Biochemist: A methionine in one of the target's loops catches my eye, because the binder meets both its backbone and its side chain. The target is tRNA-guanine transglycosylase from Pseudomonadota, and the binder is a 67-residue minibinder.

Target sequence: MKFELDTTDGRARRGRLVFERGVVETPAFMPVGTYGTVKGMTPEEVEATGAQIILGNTFHLWLRPGQEIMKLHGDLHDFMQWKGPILTDSGGFQVFSLGDIRKITEQGVHFRNPINGDPIFLDPEKSMEIQYDLGSDIVMIFDECTPYPADWDYAKRSMEMSLRWAKRSRDRFDSLGNKKCAVRHYSG

Starting binder: MSILEAAAAGLPVELVARPSPDPDVVRVEFHIRLSPDRVLVISGLLTPAGDDSRAIPTLTDPEVRRR

The two are predicted to dock like this:
């Protein structure tokens, strides 16, 4: 990935991200692919709209069709018939949104598969592995979404755990030999 | 609200890229259009893989995502 700023823009908000799979002229809209498709559109129709990058749903794709079937197709680009860049989320928000039916530990999150009820576990390492198997060009780091309302002590512990999970995520991303890119949150 | 939640609800989500002091790191913003007059911005650091990405900076000032 290479970033090129458009210096002819007086507000310096235009630029491009150069990936092996294509160029993303920023600002860029990101249509969402649900269950491996952009709703109501063929891959040719998506390209015809000028879409440059697609947002993939890591949590849903992990549960259906799953990593095994995804790898039989190649990766998410093959499954969706989309050749351009893909950004995937970590899957964390969907899991944390389950509320009382999930259990958060230092290691990760225990919950039930909403499709079939099976016990399953998601952690920083698994999130990186799923996104790697999807072939995501931009990988989102796995962190904890602090429940609201939370007391100050809980919010502090949640933030500190998210820092440790961010490091575990980066370590796993590197150990997989992932050749793509990763995003983590920052405070400016 | 996450970028995926916003996109699933039909809200437009844009990726914006900006330079950083480190030429190997790109500042990214996810702009979620809430209304004609309001945009929620979620910020991150984009770092490529490779030999120079093995030195991905340690997160020193974490950002807690707003909802």
């Amino acid at each position: 990935m290479k970033f090129e700023l458009d210096t002819t823009d007086g507000r310096a908000r235009r630029g491009r991200l150069v990936f092996e799979r294509g160029v993303v002229e920023t600002p860029a809209f990101m249509p969402v692919g649900t269950y491996g498709t952009v709703k109501g559109m063929t891959p040719e129709e998506v390209e015809a709209t000028g879409a440059q990058i697609i947002l993939g749903n890591t949590f849903h794709l992990w549960l259906r069709p799953g990593q095994e079937i995804m790898k039989l197709h190649g990766d998410l680009h093959d499954f969706m018939q989309w050749k351009g860049p893909i950004l995937t989320d970590s899957g964390g928000f969907q899991v944390f949104s389950l509320g009382d039916i999930r259990k958060i530990t230092e290691q990760g999150v225990h919950f039930r598969n909403p499709i079939n009820g099976d016990p399953i576990f998601l952690d920083p390492e698994k999130s990186m592995e799923i996104q790697y198997d999807l072939g995501s060009d931009i990988v989102m780091i796995f962190d904890e979404c602090t429940p609201y309302p939370a007391d100050w002590d809980y919010a502090k512990r949640s933030m500190e755990m998210s820092l440790r999970w961010a490091k575990r995520s980066r370590d796993r991303f590197d150990s997989l030999g992932n050749k793509k890119c990763a995003v983590r949150h920052y405070s400016g | 609200m996450s970028i995926l939640e916003a996109a699933a609800a039909g809200l437009p989500v844009e990726l914006v890229a900006r330079p950083s002091p480190d030429p190997d790191v790109v500042r990214v913003e996810f702009h979620i259009r809430l209304s004609p007059d309001r945009v929620l911005v979620i910020s991150g650091l984009l770092t490529p893989a490779g030999d120079d990405s093995r030195a991905i900076p340690t997160l020193t000032d974490p950002e807690v995502r707003r909802r």

How do they fit together?

Structural biologist: Every structure and outcome here is computed by a prediction model, and none is measured. That methionine is target Met30. The binder's first strand hydrogen-bonds to its backbone and that of target Ala28. The binder's first helix lies against target Val32, Leu55 and Phe93, while its third strand runs along target Ala182 to Arg184.

Biochemist: What happens with proline in place of Arg27, arginine in place of Leu45 and leucine in place of Ala49?

Structural biologist: The mutant is predicted to be neutral, so the start remains our working design. Positions 27 and 45 both leave target Tyr186, and the backbone bond to target Arg184 goes. Leu49 keeps target Phe173 but releases Lys179 and Lys180. The binder shifts, and new contacts with target Arg13, Thr26 and Tyr132 may compensate.

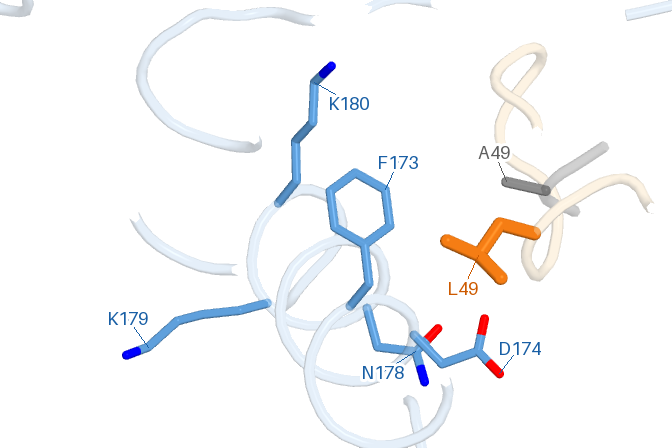
Leucine in place of Ala49 near target Phe173 and Lys180, with the old side chain gray, the new one orange and target residues blue. In every panel, a dashed line is a polar contact in that particular model; some don't hold up in repeat predictions, and the text doesn't count them.

Biochemist: And leucine in place of Ala7, with methionine in place of both Leu15 and Asp61?

Structural biologist: That scores below the working design. Leu7 adds target Leu55 to its contact with Val32, Met15 keeps its hold on target Ala28 and Met30, and position 61 stays off the interface. These contacts don't explain the drop.

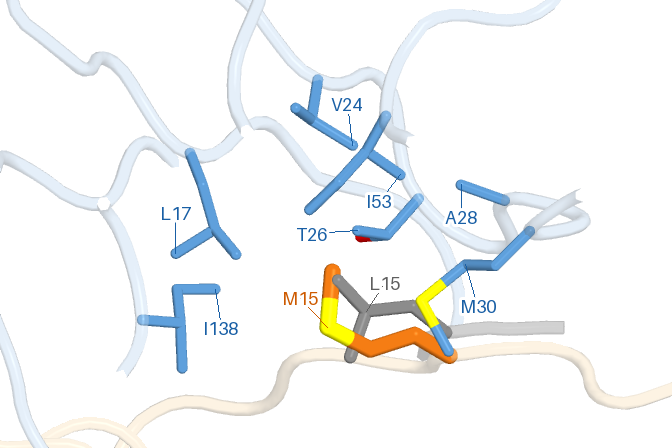
Methionine in place of Leu15, with target Thr26, Ala28 and Met30.

Biochemist: Valine in place of Leu4?

Structural biologist: It is predicted to be beneficial and joins the working design. The shorter side chain, in the first helix, gives up target Leu55 but still meets Asn57 and Asp89. Binder Glu5 gains a hydrogen bond to target Gln94, and binder Leu15 reaches target Thr26. Less bulk may let the helix settle more comfortably.

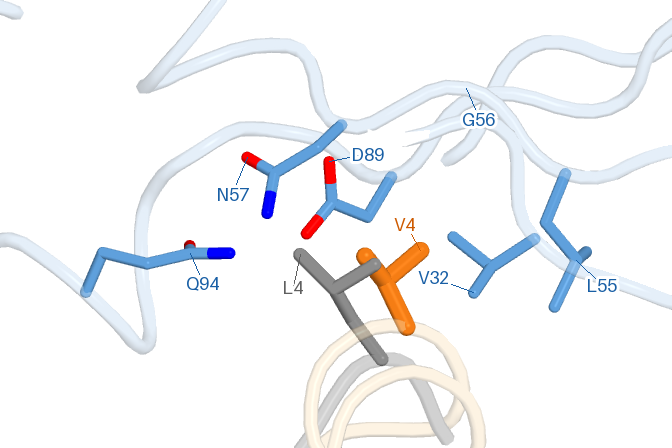
Valine in place of Leu4, with target Leu55, Asn57 and Asp89.

Biochemist: What about arginine in place of Thr58, in the fourth strand?

Structural biologist: Neutral, by prediction, so threonine stays. Its hydrogen bond to the backbone of target Ser187 disappears, and in a shifted pose the arginine only grazes target Arg16 and Leu17. That bond seems dispensable.

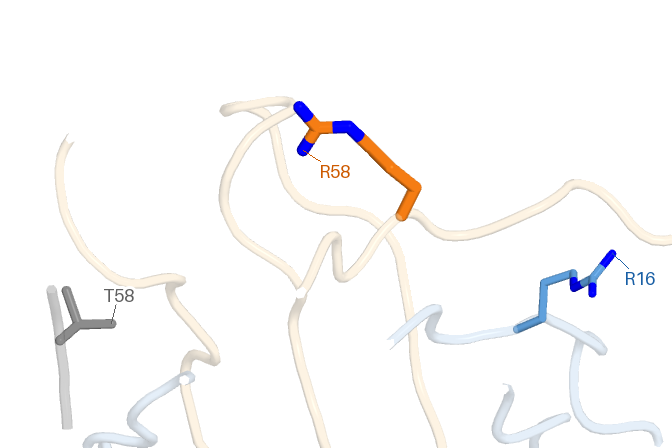
Arginine in place of Thr58 near target Arg16, with the old binder laid onto the new pose.

Biochemist: Proline in place of Ser53, isoleucine in place of Ala55 and glutamate in place of Leu59?

Structural biologist: The mutant scores level with the working design and is set aside. Ser53 and Ala55 only brush target Arg184, while Leu59 rests on target Met159 and Ser162. No replacement makes a lasting contact, suggesting this stretch contributes little in this arrangement.

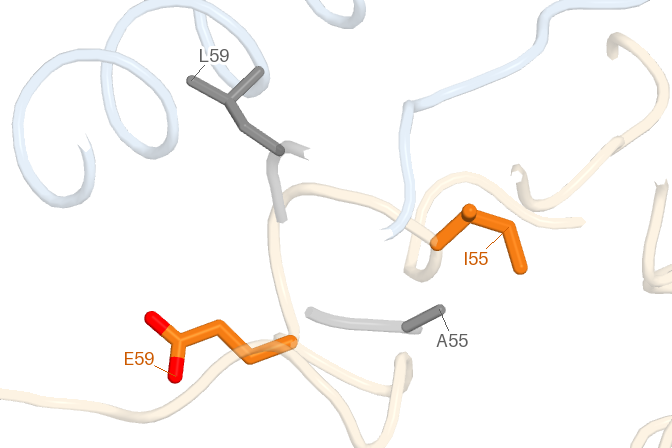
Glutamate in place of Leu59 and isoleucine in place of Ala55, with the old binder laid onto the new pose and no target residue close enough to draw.

Biochemist: Lysine in place of Arg18, phenylalanine in place of Leu46 and isoleucine in place of Ala49?

Structural biologist: Together they are predicted to be deleterious. Lys18 no longer sits close to the like charge of target Arg13. But Phe46, in the third strand, loses target Cys181 while keeping Met1, Leu17, Ile138 and Val183, and Ile49 loses the backbone bond to target Lys180. The ring may fit that hydrophobic patch poorly, though it isn't tested alone.

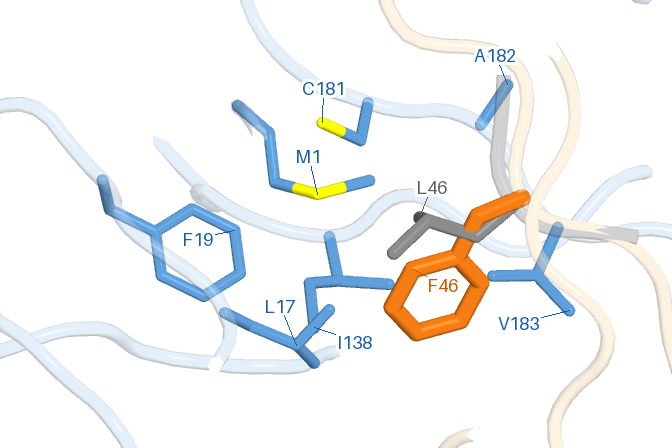
Phenylalanine in place of Leu46, with target Met1, Leu17, Ile138 and Cys181.

Biochemist: Isoleucine in place of Leu59?

Structural biologist: The prediction is neutral, and leucine stays. The side chain trades target Met159 and Ser162 for Ser187, apparently an even exchange.

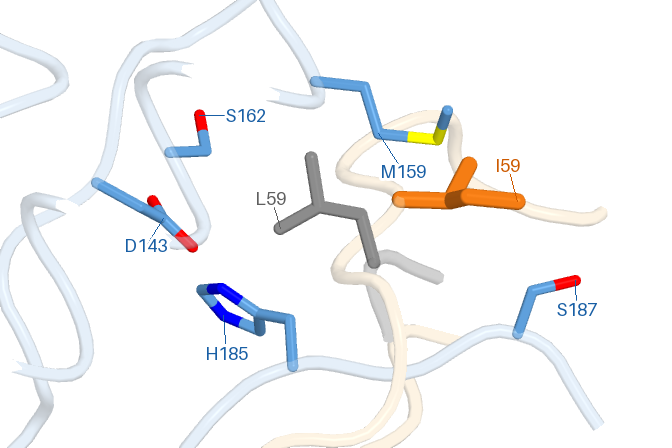
Isoleucine in place of Leu59, with target Met159, Ser162 and Ser187.

Biochemist: How about aspartate in place of both Ala7 and Thr58, with alanine in place of Glu14?

Structural biologist: This mutant scores far below the working design. Asp7 hydrogen-bonds to target Asn57, but puts a charge against Val32 and Leu55. Ala14 hardly reaches target Ala28, and Asp58 loses target Ser187. The helix also drops contacts with target Phe93 and Gln94. Burying a carboxylate could unsettle it, but the blame can't be separated.

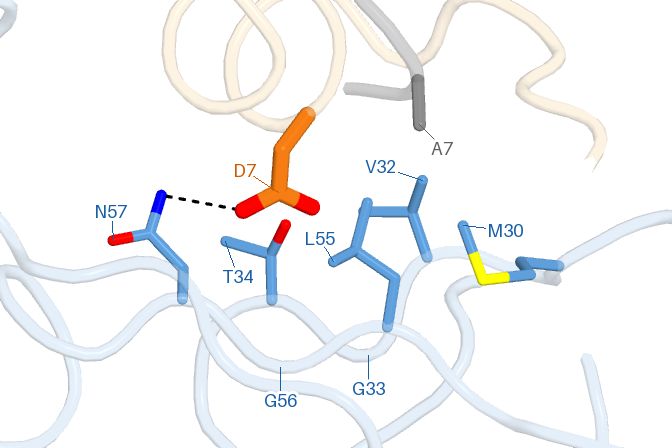
Aspartate in place of Ala7, with target Val32, Leu55 and Asn57.

Biochemist: Alanine in place of Leu45?

Structural biologist: It is predicted to be neutral and isn't kept. Alanine preserves the backbone bond to target Arg184 and still touches Tyr186, so leucine's extra carbons appear unnecessary.

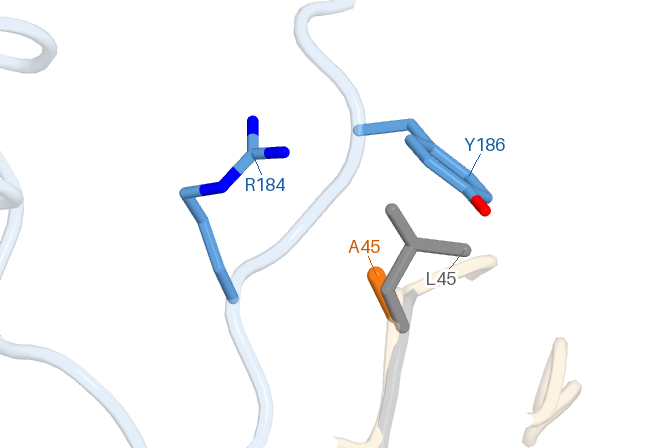
Alanine in place of Leu45, with target Arg184 and Tyr186.

Biochemist: Glutamate in place of Ile3?

Structural biologist: That substitution is predicted to be strongly deleterious. Isoleucine lightly touches target Leu55 and Leu87, whereas glutamate just skims Met140. Binder Val4 loses target Asn57, and binder Glu5 loses target Gln94. A charge probably suits these greasy surroundings badly and disturbs the helix. Even a lightly touching residue can matter.

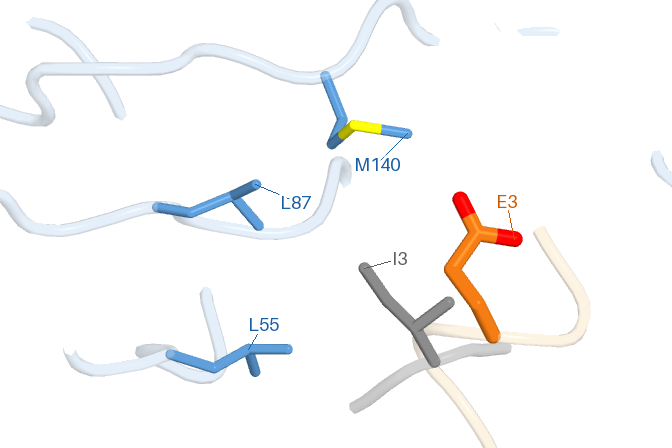
Glutamate in place of Ile3, with target Leu55, Leu87 and Met140.

Biochemist: Methionine in place of Glu5?

Structural biologist: It scores about the same, so glutamate remains. Methionine lies against target Phe93 and Gln94 as glutamate does, without the hydrogen bond to Gln94. That bond alone is therefore unlikely to explain the gain with Val4.

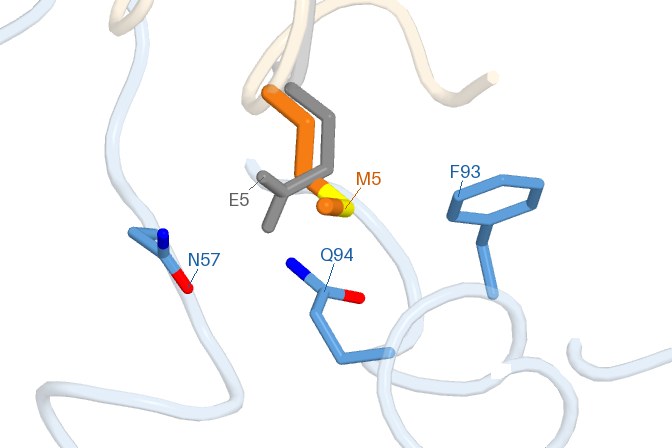
Methionine in place of Glu5, with target Phe93 and Gln94.

Biochemist: And reversing a charge, with arginine in place of Glu14?

Structural biologist: The predicted effect is neutral, and Glu14 stays. Either residue leans on target Ala28 from the first strand, so the sign of the charge seems unimportant.

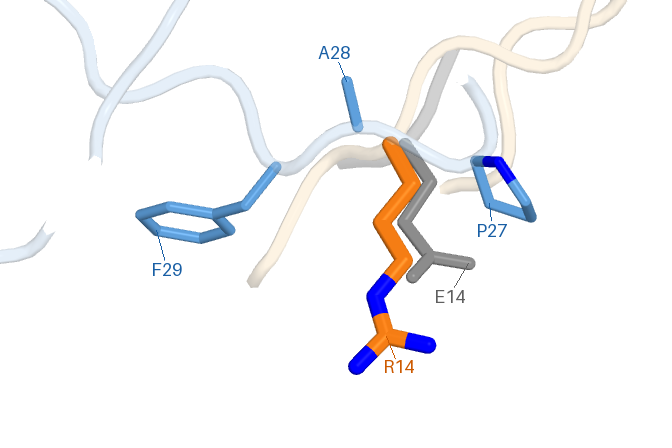
Arginine in place of Glu14, with target Pro27, Ala28 and Phe29.

Biochemist: Glutamine in place of Ala55?

Structural biologist: This scores on a par with the working design and isn't adopted. Alanine's faint contact with target Arg184 goes, and glutamine finds no regular partner.

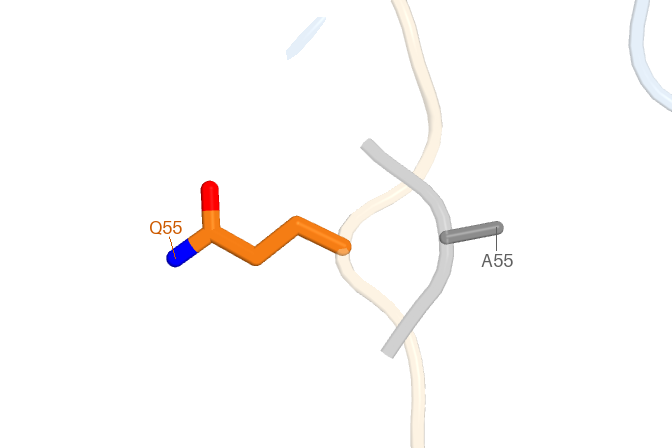
Glutamine in place of Ala55, with the old binder laid onto the new pose and no target residue near enough to draw.

Biochemist: What about glutamate in place of Ala8, leucine in place of Pro57 and arginine in place of Thr58?

Structural biologist: The mutant scores above the working design and replaces it. Where Ala8 only grazes target Val32, Glu8 rests on it and hydrogen-bonds to Thr34 and Asn57. The pose shifts, bringing the fourth strand alongside a target strand. Pro57 scarcely touches target Leu163, but Leu57 lies against Ile138 and Met140 and makes backbone bonds with Val139 and Ile141. Arg58 meets target Ile141 and forms a salt bridge with Asp143.

Proline lacks a backbone NH, so replacing it plausibly permits this pairing. Still, only the arginine has been tried alone, with a neutral result, so no single substitution earns the credit.

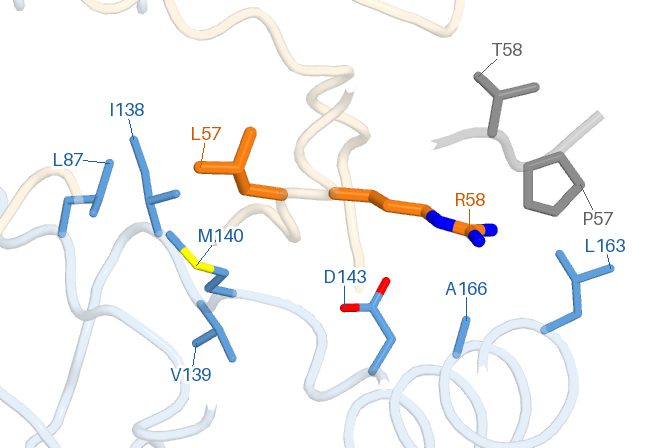
Leucine in place of Pro57 and arginine in place of Thr58, with target Ile138, Val139, Met140 and Asp143, and the old binder laid onto the new pose.

Biochemist: Then asparagine in place of Arg58?

Structural biologist: It is predicted to be neutral, so arginine is retained. Asparagine still touches target Ile141 but makes no salt bridge with Asp143, suggesting the bridge adds little.

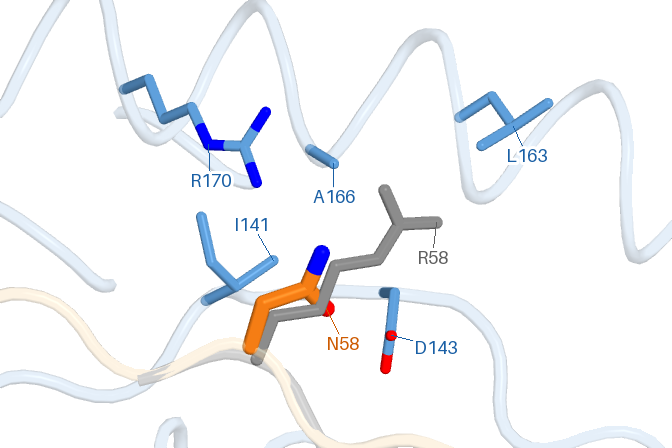
Asparagine in place of Arg58, with target Ile141 and Asp143.

Biochemist: Threonine in place of Leu15, glutamate in place of Leu46 and phenylalanine in place of Leu57?

Structural biologist: The combination is predicted to be deleterious. Thr15 loses target Thr26, and Glu46 abandons target Met1, Leu17 and Ile138. Phe57 still covers target Ile138 and Met140 but loses the backbone bond to Ile141. Lost hydrophobic contact and frayed pairing could both contribute.

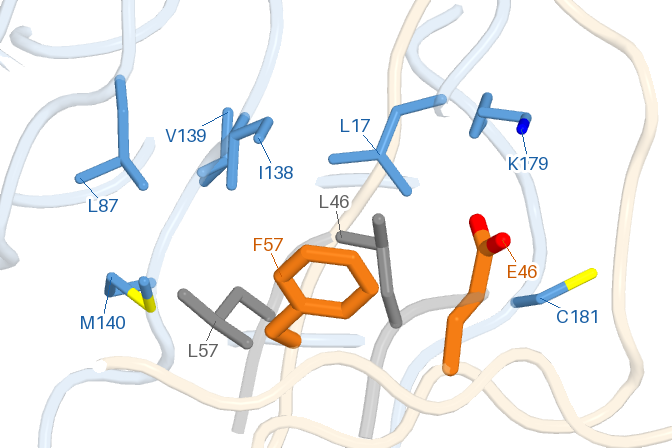
Phenylalanine in place of Leu57 and glutamate in place of Leu46, with target Leu17, Ile138 and Met140.

Biochemist: And glutamine in place of Ala55 in the current working design?

Structural biologist: Again the prediction is neutral, and alanine stays. This position now touches target Met1 and makes backbone bonds with Asp137 and Val139. Glutamine preserves them all, as expected when the main chain does most of the work.

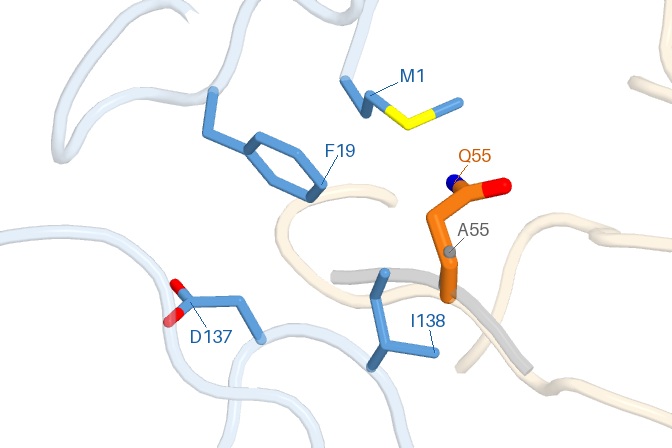
Glutamine in place of Ala55, with target Met1 and Asp137.

Biochemist: Phenylalanine in place of Ser2, threonine in place of Leu15 and leucine in place of Ala17?

Structural biologist: That mutant scores below the working design. Phe2 meets target Phe93 as serine does, and Thr15 again loses target Thr26. Leu17 touches more of the target, including Leu5 and Arg16, but forfeits alanine's backbone bonds to target Gly15 and Thr26. Its bulk may push the strand away, though the substitutions aren't separated.

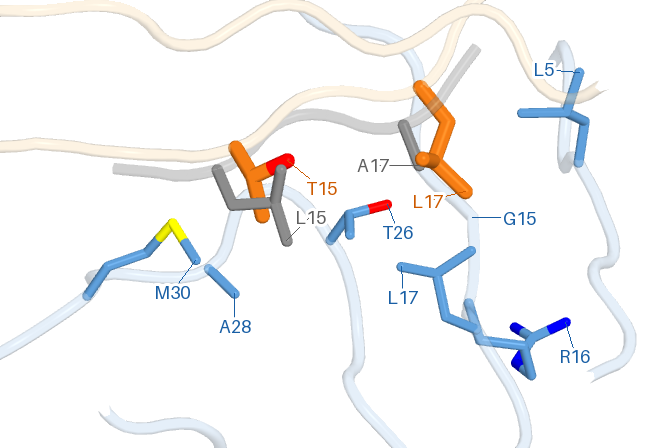
Leucine in place of Ala17 and threonine in place of Leu15, with target Gly15, Leu17, Thr26 and Met30.

Biochemist: Which design is best overall?

Structural biologist: The one carrying Val4, Glu8, Leu57 and Arg58. It scores far above the start, with a confidently predicted interface.

Final binder: MSIVEAAEAGLPVELVARPSPDPDVVRVEFHIRLSPDRVLVISGLLTPAGDDSRAILRLTDPEVRRR

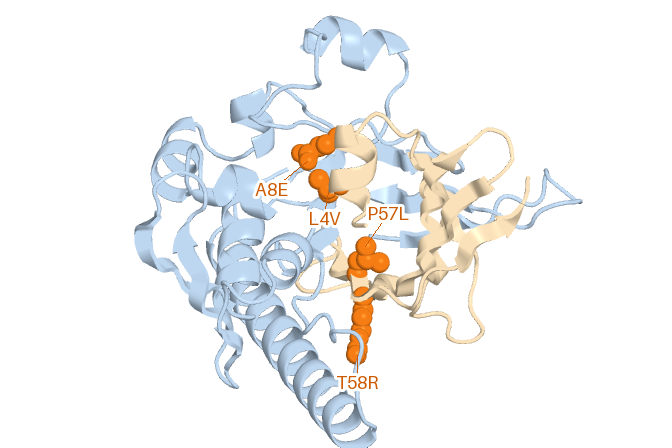
The final complex, with the target pale blue, the binder pale orange and side chains that differ from the start as orange spheres.

Biochemist: So what does this target want from a binder?

Structural biologist: The predictions favor a close-fitting helix and strands that pair with the target's backbone. In the helix, keep hydrophobic Ile3 by target Leu55, and valine over leucine at position 4. The clearest thing to avoid is glutamate at position 3.

Other preferences come from combined substitutions and are less certain. They point to small alanines at binder positions 7 and 17, Glu8 bonding to target Thr34 and Asn57, and leucines at 15, 46 and 57. Leu15 covers target Met30, Leu46 covers target Met1, Leu17 and Ile138, and Leu57 pairs with target Val139 and Ile141. Be wary of acids at 7 or 46, aromatic rings at 46 or 57, and proline at 57. Binder positions 5, 14, 45, 55 and 58 tolerate the single substitutions tried, so the predictions favor protecting backbone pairing and hydrophobic fit ahead of any individual salt bridge.